The target was a bacterial DUF86 domain-containing protein.

Target sequence: MVDKSLILRRLTELDEYLKQMGEFSSVTREEYSRDWKVQRIVERTLQMMIETCADIANHIISDRGYRTPDNYGDTFLVLHENGALKNDLFEIMLKMARFRNIVVHQYDTVDEAIVIGILRNNLNNFTAYRDAILKILD

Starting binder sequence: NEREAYRRRTAQQLYEQYRDRPPEAISPQIAEIYEKEELEAFLAYLEADPEVSPELIEALRRLIEAKQ

Backbone model:
């Protein structure tokens, strides 16, 4: 049986990260480029958001006996295969997993255009992920 | 269809983020995140804009060709 209270705590953490990211949603590419502190905060917080999403997925996968995923991206594929994520949201989460891999695999500089794109176009997709998870906790 | 609409939306977002960048901004990180078909659609947006530098277009073309 899925531990609903654990999942809800993780979703609360995701919401807190989303609120923090809201402070950067309109940061310009120039501001981002010039400020290493903003870069570190945004990159690290995006990483934590994506990892929280995957952690939630892994709890559900384990509790429901779905197939064991091979990696972060496969985590979201397992949810998609079992009807939890629609195709567009799965593809978005797969791209987020790939972005996370760039952040953790020691590029000296993450491409700022990718980060700004996420801030402009993808923050609401984490809200959509939360809503999809809440739906399957029924 | 929805998959084609998603690809076009993704390509348009990439175009907006890269259209005024120098060619060295086209990096392997883009190829690690996006599918070949999305990058080809992104290239089409760049090619349609007469103000985009030819060097940026060529850098993306080379990235797509190198992608497996």
């Amino acid at each position: 049986m899925v531990d609903k209270s654990l999942i809800l705590r993780r979703l609360t953490e995701l919401d807190e990260y989303l609120k923090q990211m809201g402070e950067f949603s309109s940061v310009t590419r120039e501001e981002y480029s010039r400020d290493w502190k903003v870069q570190r905060i945004v990159e690290r917080t995006l990483q934590m958001m994506i990892e929280t999403c995957a952690d939630i997925a892994n709890h559900i996968i384990s509790d429901r006996g779905y197939r064991t995923p091979d990696n972060y991206g496969d985590t979201f594929l397992v949810l998609h295969e079992n009807g939890a994520l629609k195709n567009d949201l799965f593809e978005i989460m797969l791209k987020m997993a790939r972005f996370r891999n760039i952040v953790v695999h020691q590029y000296d500089t993450v491409d700022e255009a990718i980060v700004i794109g996420i801030l402009r176009n993808n923050l609401n997709n984490f809200t959509a992920y939360r809503d999809a998870i809440l739906k399957i906790l029924d | 269809n929805e998959r084609e609409a998603y690809r076009r939306r993704t390509a348009q977002q990439l175009y907006e983020q890269y259209r005024d960048r120098p060619p060295e901004a086209i990096s392997p990180q883009i190829a690690e995140i996006y599918e070949k078909e999305e990058l080809e659609a992104f290239l089409a947006y760049l090619e349609a804009d007469p103000e985009v530098s030819p060097e940026l277009i060529e850098a993306l073309r080379r990235l797509i060709e190198a992608k497996q």

Every structure described here, and every gain, loss or lack of change in binding, was computed rather than measured.

The starting binder, the first parent, was altered by R9D and Q17F, and its predicted grip on the target loosened. In the binder's first helix, R9 had formed a salt bridge with target D88, whereas aspartate only grazed target N121. F17 kept the backbone hydrogen bond to target R29 and lay against R29, E112, A113 and I116. Reversing a charge near D88 was a plausible cost, though neither substitution was tested alone.

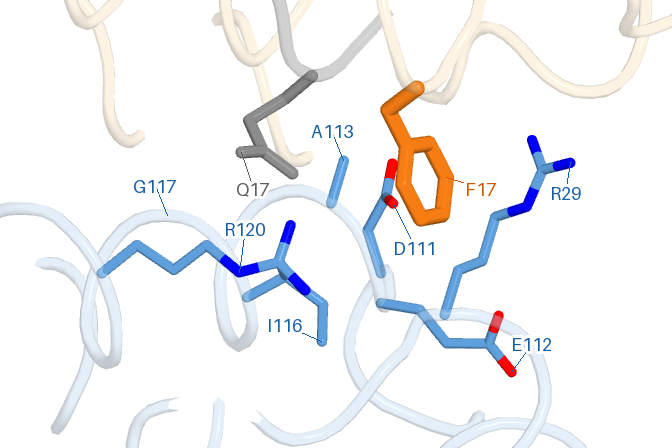
Q17F is shown near target R29, E112, A113 and I116, with the old side chain gray, the new one orange and target residues blue. The close-ups each come from a single predicted structure, whose polar contacts are dashed; the text goes by what most predictions agree on, which may be fewer bonds.

A variant taking on Y6H and E35Y was predicted to lose binding. Binder Y6 had rested against target D88, E91 and I92 and hydrogen-bonded to K95, but the smaller histidine retained only I92. In the loop after the binder's second helix, Y35 traded a salt bridge with target R98 for packing against E91, K95 and R98 and a hydrogen bond to the E91 backbone. These additions apparently did not repay the losses.

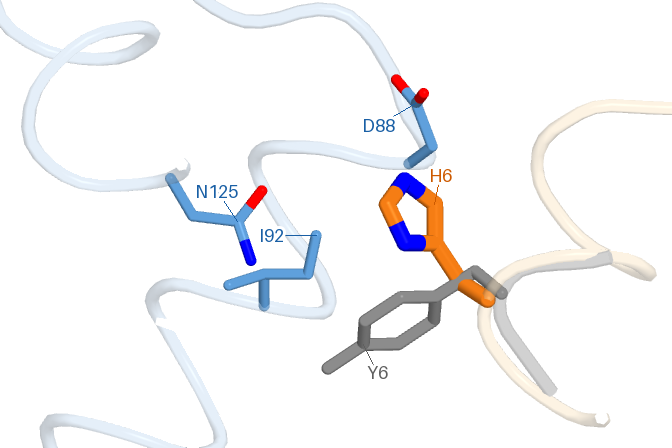
Y6H is shown near target D88, I92 and N125, with the parent laid onto the variant's pose.

When D20G and E35M were introduced, the modelled complex was weaker. Both removed an acid from a binder loop, ending the salt bridges from D20 to target R29 and from E35 to target R98. Glycine made no lasting contact, and methionine leaned on target E91 instead. The result suggested that pairing with at least one of these arginines mattered.

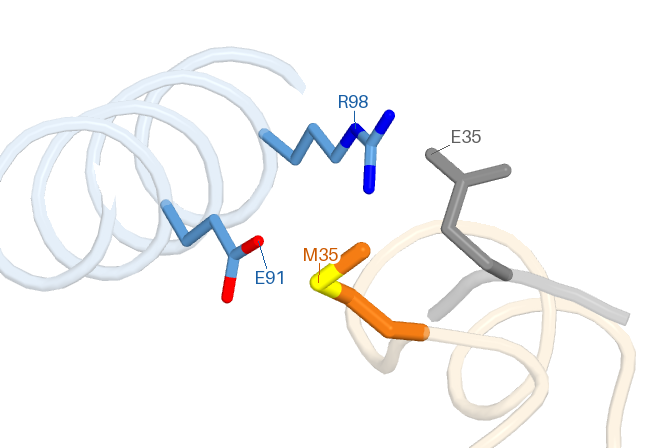
E35M is shown with target E91 and R98.

The predicted effect of Q17A and I33R on binding, judged against the parent, was a large reduction. Binder Q17 had touched target R29, I116 and G117, while I33, in the second helix, had nestled among target K95, R98, F99, I102 and I114. The variant could not be placed reliably, so its contacts were unknown. Arginine probably suited that site poorly, bringing positive charge into a hydrophobic patch edged by basic residues, although Q17A may have contributed.

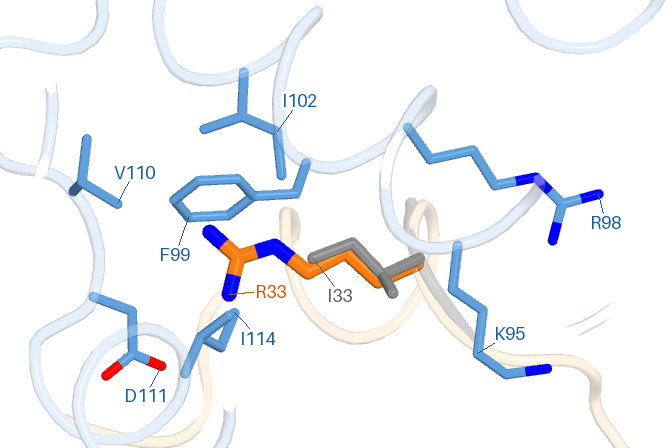
I33R is shown on the parent's pose, among target K95, R98, F99, I102 and I114.

The binder was altered by R3L and Q17R, which left its predicted grip about as it was. Near the binder's N terminus, L3 replaced a salt bridge to target E91 with packing against N87 and E91, and binder R7 took over the pairing, perhaps compensating. R17 lay against target A113 instead of I116 and G117, and binder D20 lost its bridge to target R29. The starting design remained the parent.

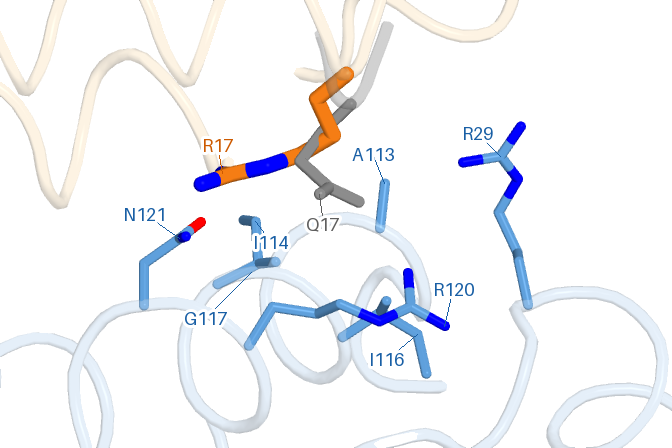
Q17R is shown near target R29, A113, I116 and G117.

With T10Q and Y45F, the expected result was an improvement in binding. T10, in the binder's first helix, had made no consistent contact, but the longer glutamine reached target K95 and packed against it. Position 45, in the third helix, had no stable contact with either ring. The added packing offered the simpler explanation, though an effect of F45 on the binder's own fold could not be excluded. Both substitutions passed into the new parent.

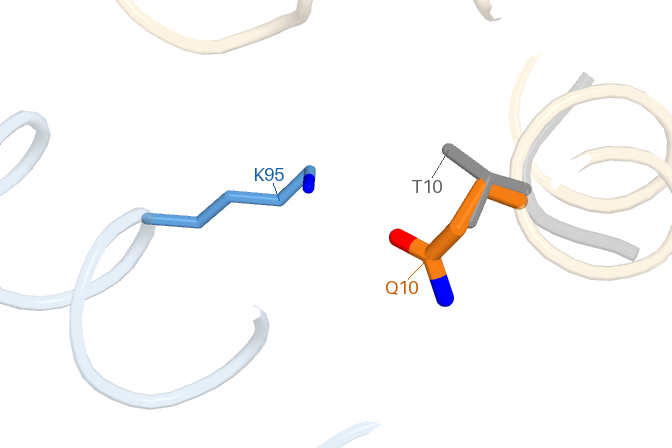
T10Q is shown beside target K95.

When Q29S and E32M were introduced into the binder's second helix, the computed complex was far weaker. Binder Q29 had packed against target I102, V110 and D111 and hydrogen-bonded to the backbone of T109 and D111. Serine only brushed this region, probably being too short to reach the backbone, and binder S27 also lost its hydrogen bond to target D111. M32 kept the contact with target I102 and added Y107.

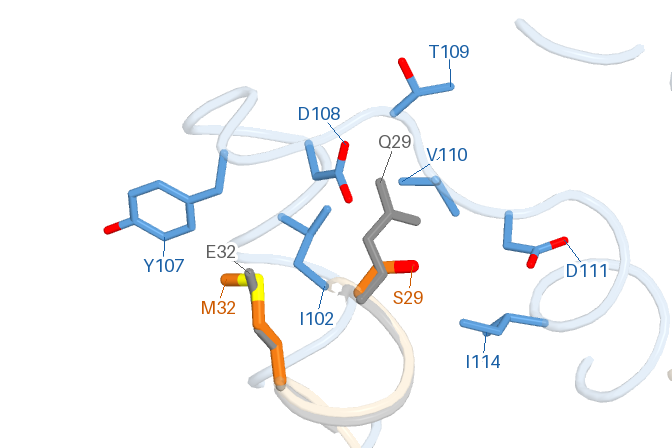
Q29S and E32M are shown with target I102, Y107, T109, V110 and D111.

Against the parent, the predicted effect of Y6I and E35Y was a large reduction in binding. Of the target residues that binder Y6 had touched, isoleucine kept only D88, suggesting that a short, branched side chain could not cover the surface as a flat ring did. Y35 lay against target E91 and K95, again without the salt bridge to R98. The bridge from binder R9 to target D88 also disappeared.

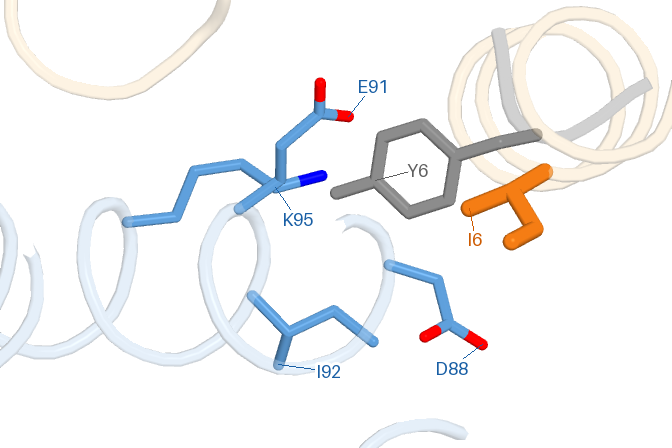
Y6I is shown with target D88, E91, I92 and K95.

The binder was altered by R3H and Q17Y, and its modelled hold slackened. H3 packed against target D88 and hydrogen-bonded to E91, which the parent's arginine had scarcely reached. Y17 spread over target R29, E112, A113 and I116, with hydrogen bonds to R29 and E112. Meanwhile binder Y6 lost its contacts with target D88, E91 and K95. As with Q17F, a ring at position 17 may have shifted the first helix at the expense of position 6.

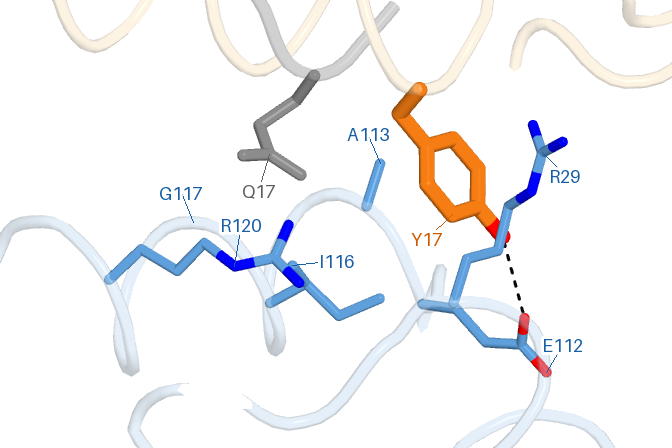
Q17Y is shown near target R29, E112, A113 and I116.

Taking on R21H and E32I cost the binder some predicted affinity. Binder R21, in the loop after the first helix, had bridged to target E112 despite lying near the like-charged R29. Histidine stayed against target R29 and hydrogen-bonded to target E30, but that bridge was lost, as was the one made by binder D20. I32 still touched target I102. Any relief of repulsion seemed to be outweighed, and binder Y18 and S27 also lost hydrogen bonds to target D111.

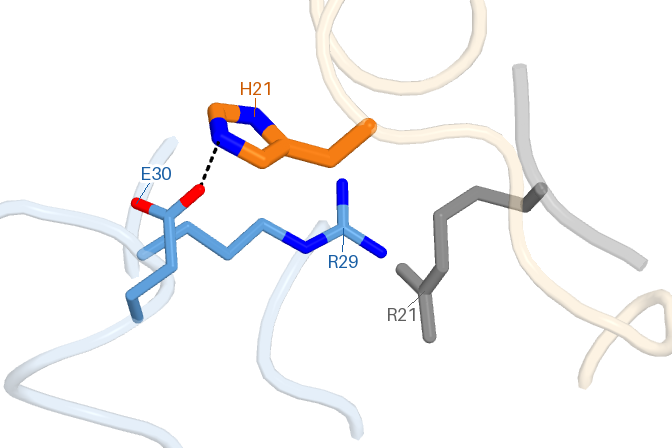
R21H is shown with target R29 and E30, with the parent laid onto the variant's pose.

When Y6R and I33A were introduced, the predicted complex was much weaker. Binder R6 touched target I92 and formed a salt bridge with D88, while binder R9 lost its own bridge to that acid. A33 reached only target I114, giving up K95, R98, F99 and I102. Leaving this hydrophobic patch underfilled was a likely cause, though the ring at position 6 was removed at the same time.

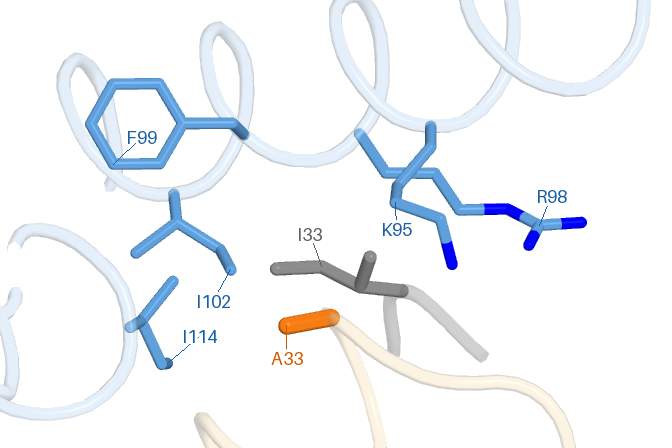
I33A is shown among target K95, R98, F99, I102 and I114.

The computed effect of E32W and E38D, relative to the parent, was a steep fall in binding. W32 still packed against target I102, and D38, in the binder's third helix, kept the salt bridge to target K95, so the local contacts did not explain the result. Farther away, binder Y6 lost touch with target D88, E91 and K95, hinting that the binder sat differently.

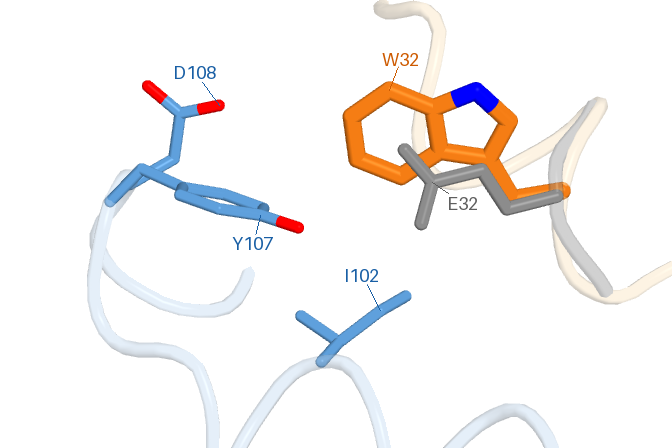
E32W is shown with target I102, Y107 and D108.

The binder was altered by Q29L and Y34R, and its expected grip loosened greatly. No dependable arrangement of the complex emerged, leaving only the parent's contacts as a guide. Leucine lacked the amide with which binder Q29 could bond to the backbone of target T109 and D111. Binder Y34 had rested on target K95, where arginine would bring like charges together. Either change could have been responsible.

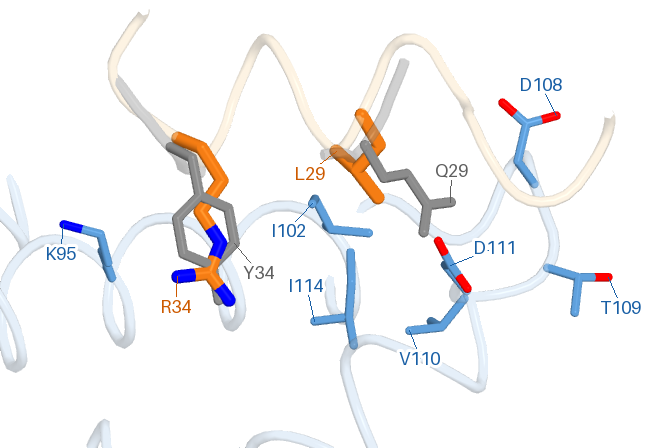
Q29L and Y34R are shown on the parent's pose, near target K95, I102, T109 and D111.

Once the binder took on Y6F and R8E, the result was an improvement in predicted binding. F6 kept the packing against target D88, E91 and I92 without the hydrogen bond to K95, suggesting that the ring mattered more than the hydroxyl. Binder position 8 made no persistent contact before or after, so any effect was presumably indirect, through overall charge or helix stability. The contacts did not explain the gain. This variant became the parent.

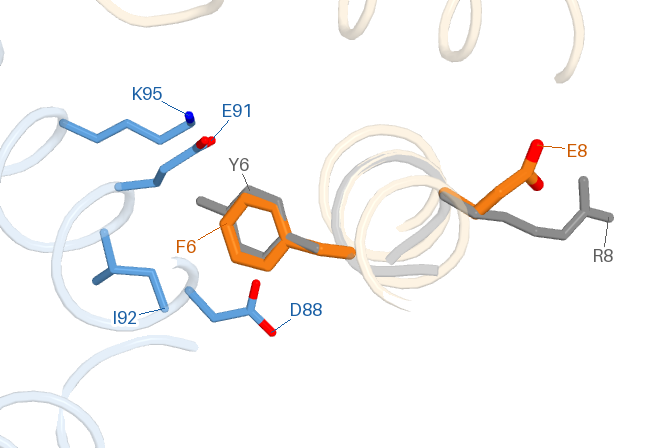
Y6F and R8E are shown with target D88, E91, I92 and K95.

When Q17N and I30L were introduced, the modelled complex was about as tight as before. The shorter N17 exchanged contacts with target R29, I116 and G117 for a hydrogen bond to the A113 backbone. Binder L30, like the isoleucine before it, only skimmed target I114, and binder Y18 lost its hydrogen bond to target D111. The changes appeared to balance, and the parent was retained.

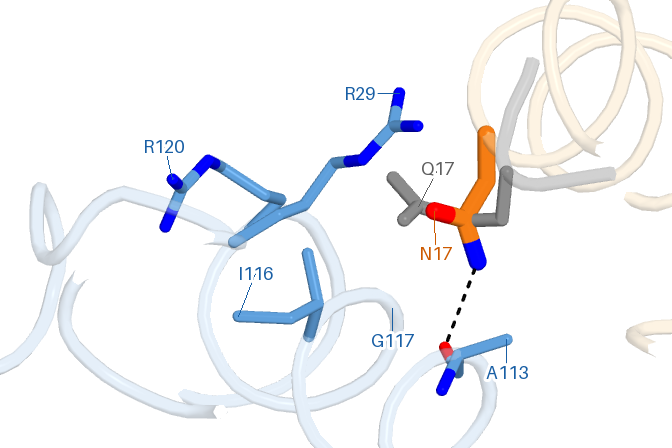
Q17N is shown near target R29, A113, I116 and G117.

The predicted effect of A11G, Q17N and I30L on binding, judged against that same parent, was an improvement. The contacts changed as in the preceding variant, with binder N17 bonding to the backbone of target A113, so the comparison pointed to A11G, at least in this combination. Yet position 11 had no stable contact with the target as either residue, and glycine usually destabilizes a helix. A subtle adjustment of the first helix was possible, but the contacts gave no explanation. All three substitutions were kept.

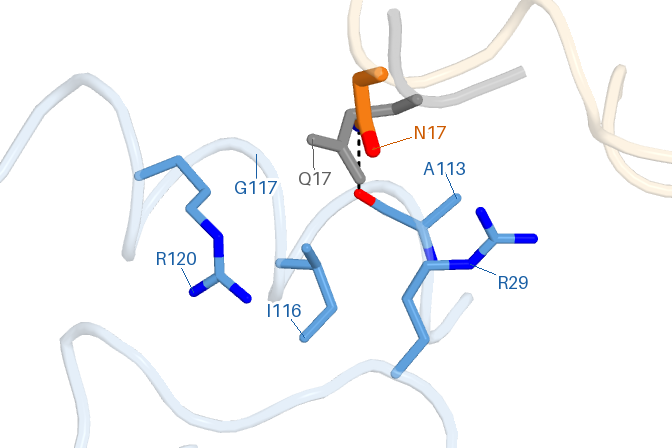
Q17N, here accompanied by A11G and I30L, is shown near target R29, A113, I116 and G117.

This last variant was the best overall and was predicted to bind far better than the starting design. It carried Y6F, R8E, T10Q, A11G, Q17N, I30L and Y45F, and its interface was modelled with confidence.

Final binder sequence: NEREAFRERQGQQLYENYRDRPPEAISPQLAEIYEKEELEAFLAFLEADPEVSPELIEALRRLIEAKQ

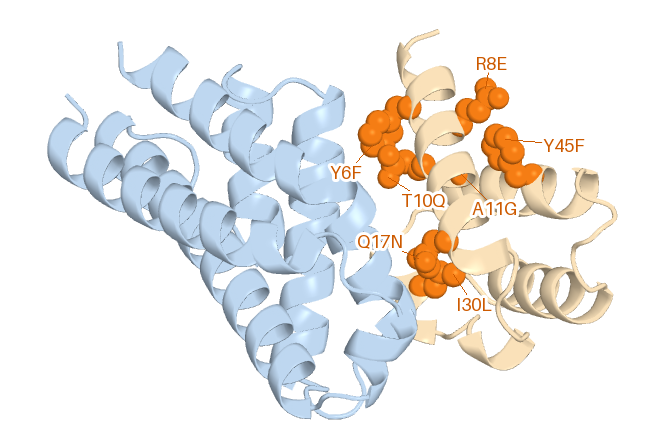
The whole final complex is shown with the target pale blue, the binder pale orange and the side chains that differ from the start as orange spheres.

The predictions favored a binder with isoleucine at position 33 to fill the patch around target F99, I102 and I114, glutamine at 29 to bond with the backbone of target T109 and D111, and phenylalanine or tyrosine at 6 to cover target D88, E91 and I92. Around these they favored complementary charges: binder R9 with target D88, binder D20 with target R29, binder R21 with target E112, and binder E35 and E38 with target R98 and K95, respectively. Glutamine at 10 added packing against target K95, and either glutamine or asparagine suited position 17. Every improvement also included a substitution without direct target contact, at binder position 8, 11 or 45, so such positions deserved attention too.

The predictions disfavored variants with a tiny or charged residue at binder position 33, no amide at 29, histidine, isoleucine or arginine at 6, an aromatic ring at 17, or a replacement for E32 or E35. Because these substitutions all came in pairs, each preference remained an inference. Extra local packing repeatedly failed to improve predicted binding when established salt bridges, hydrogen bonds or the contacts of position 6 were lost along with it.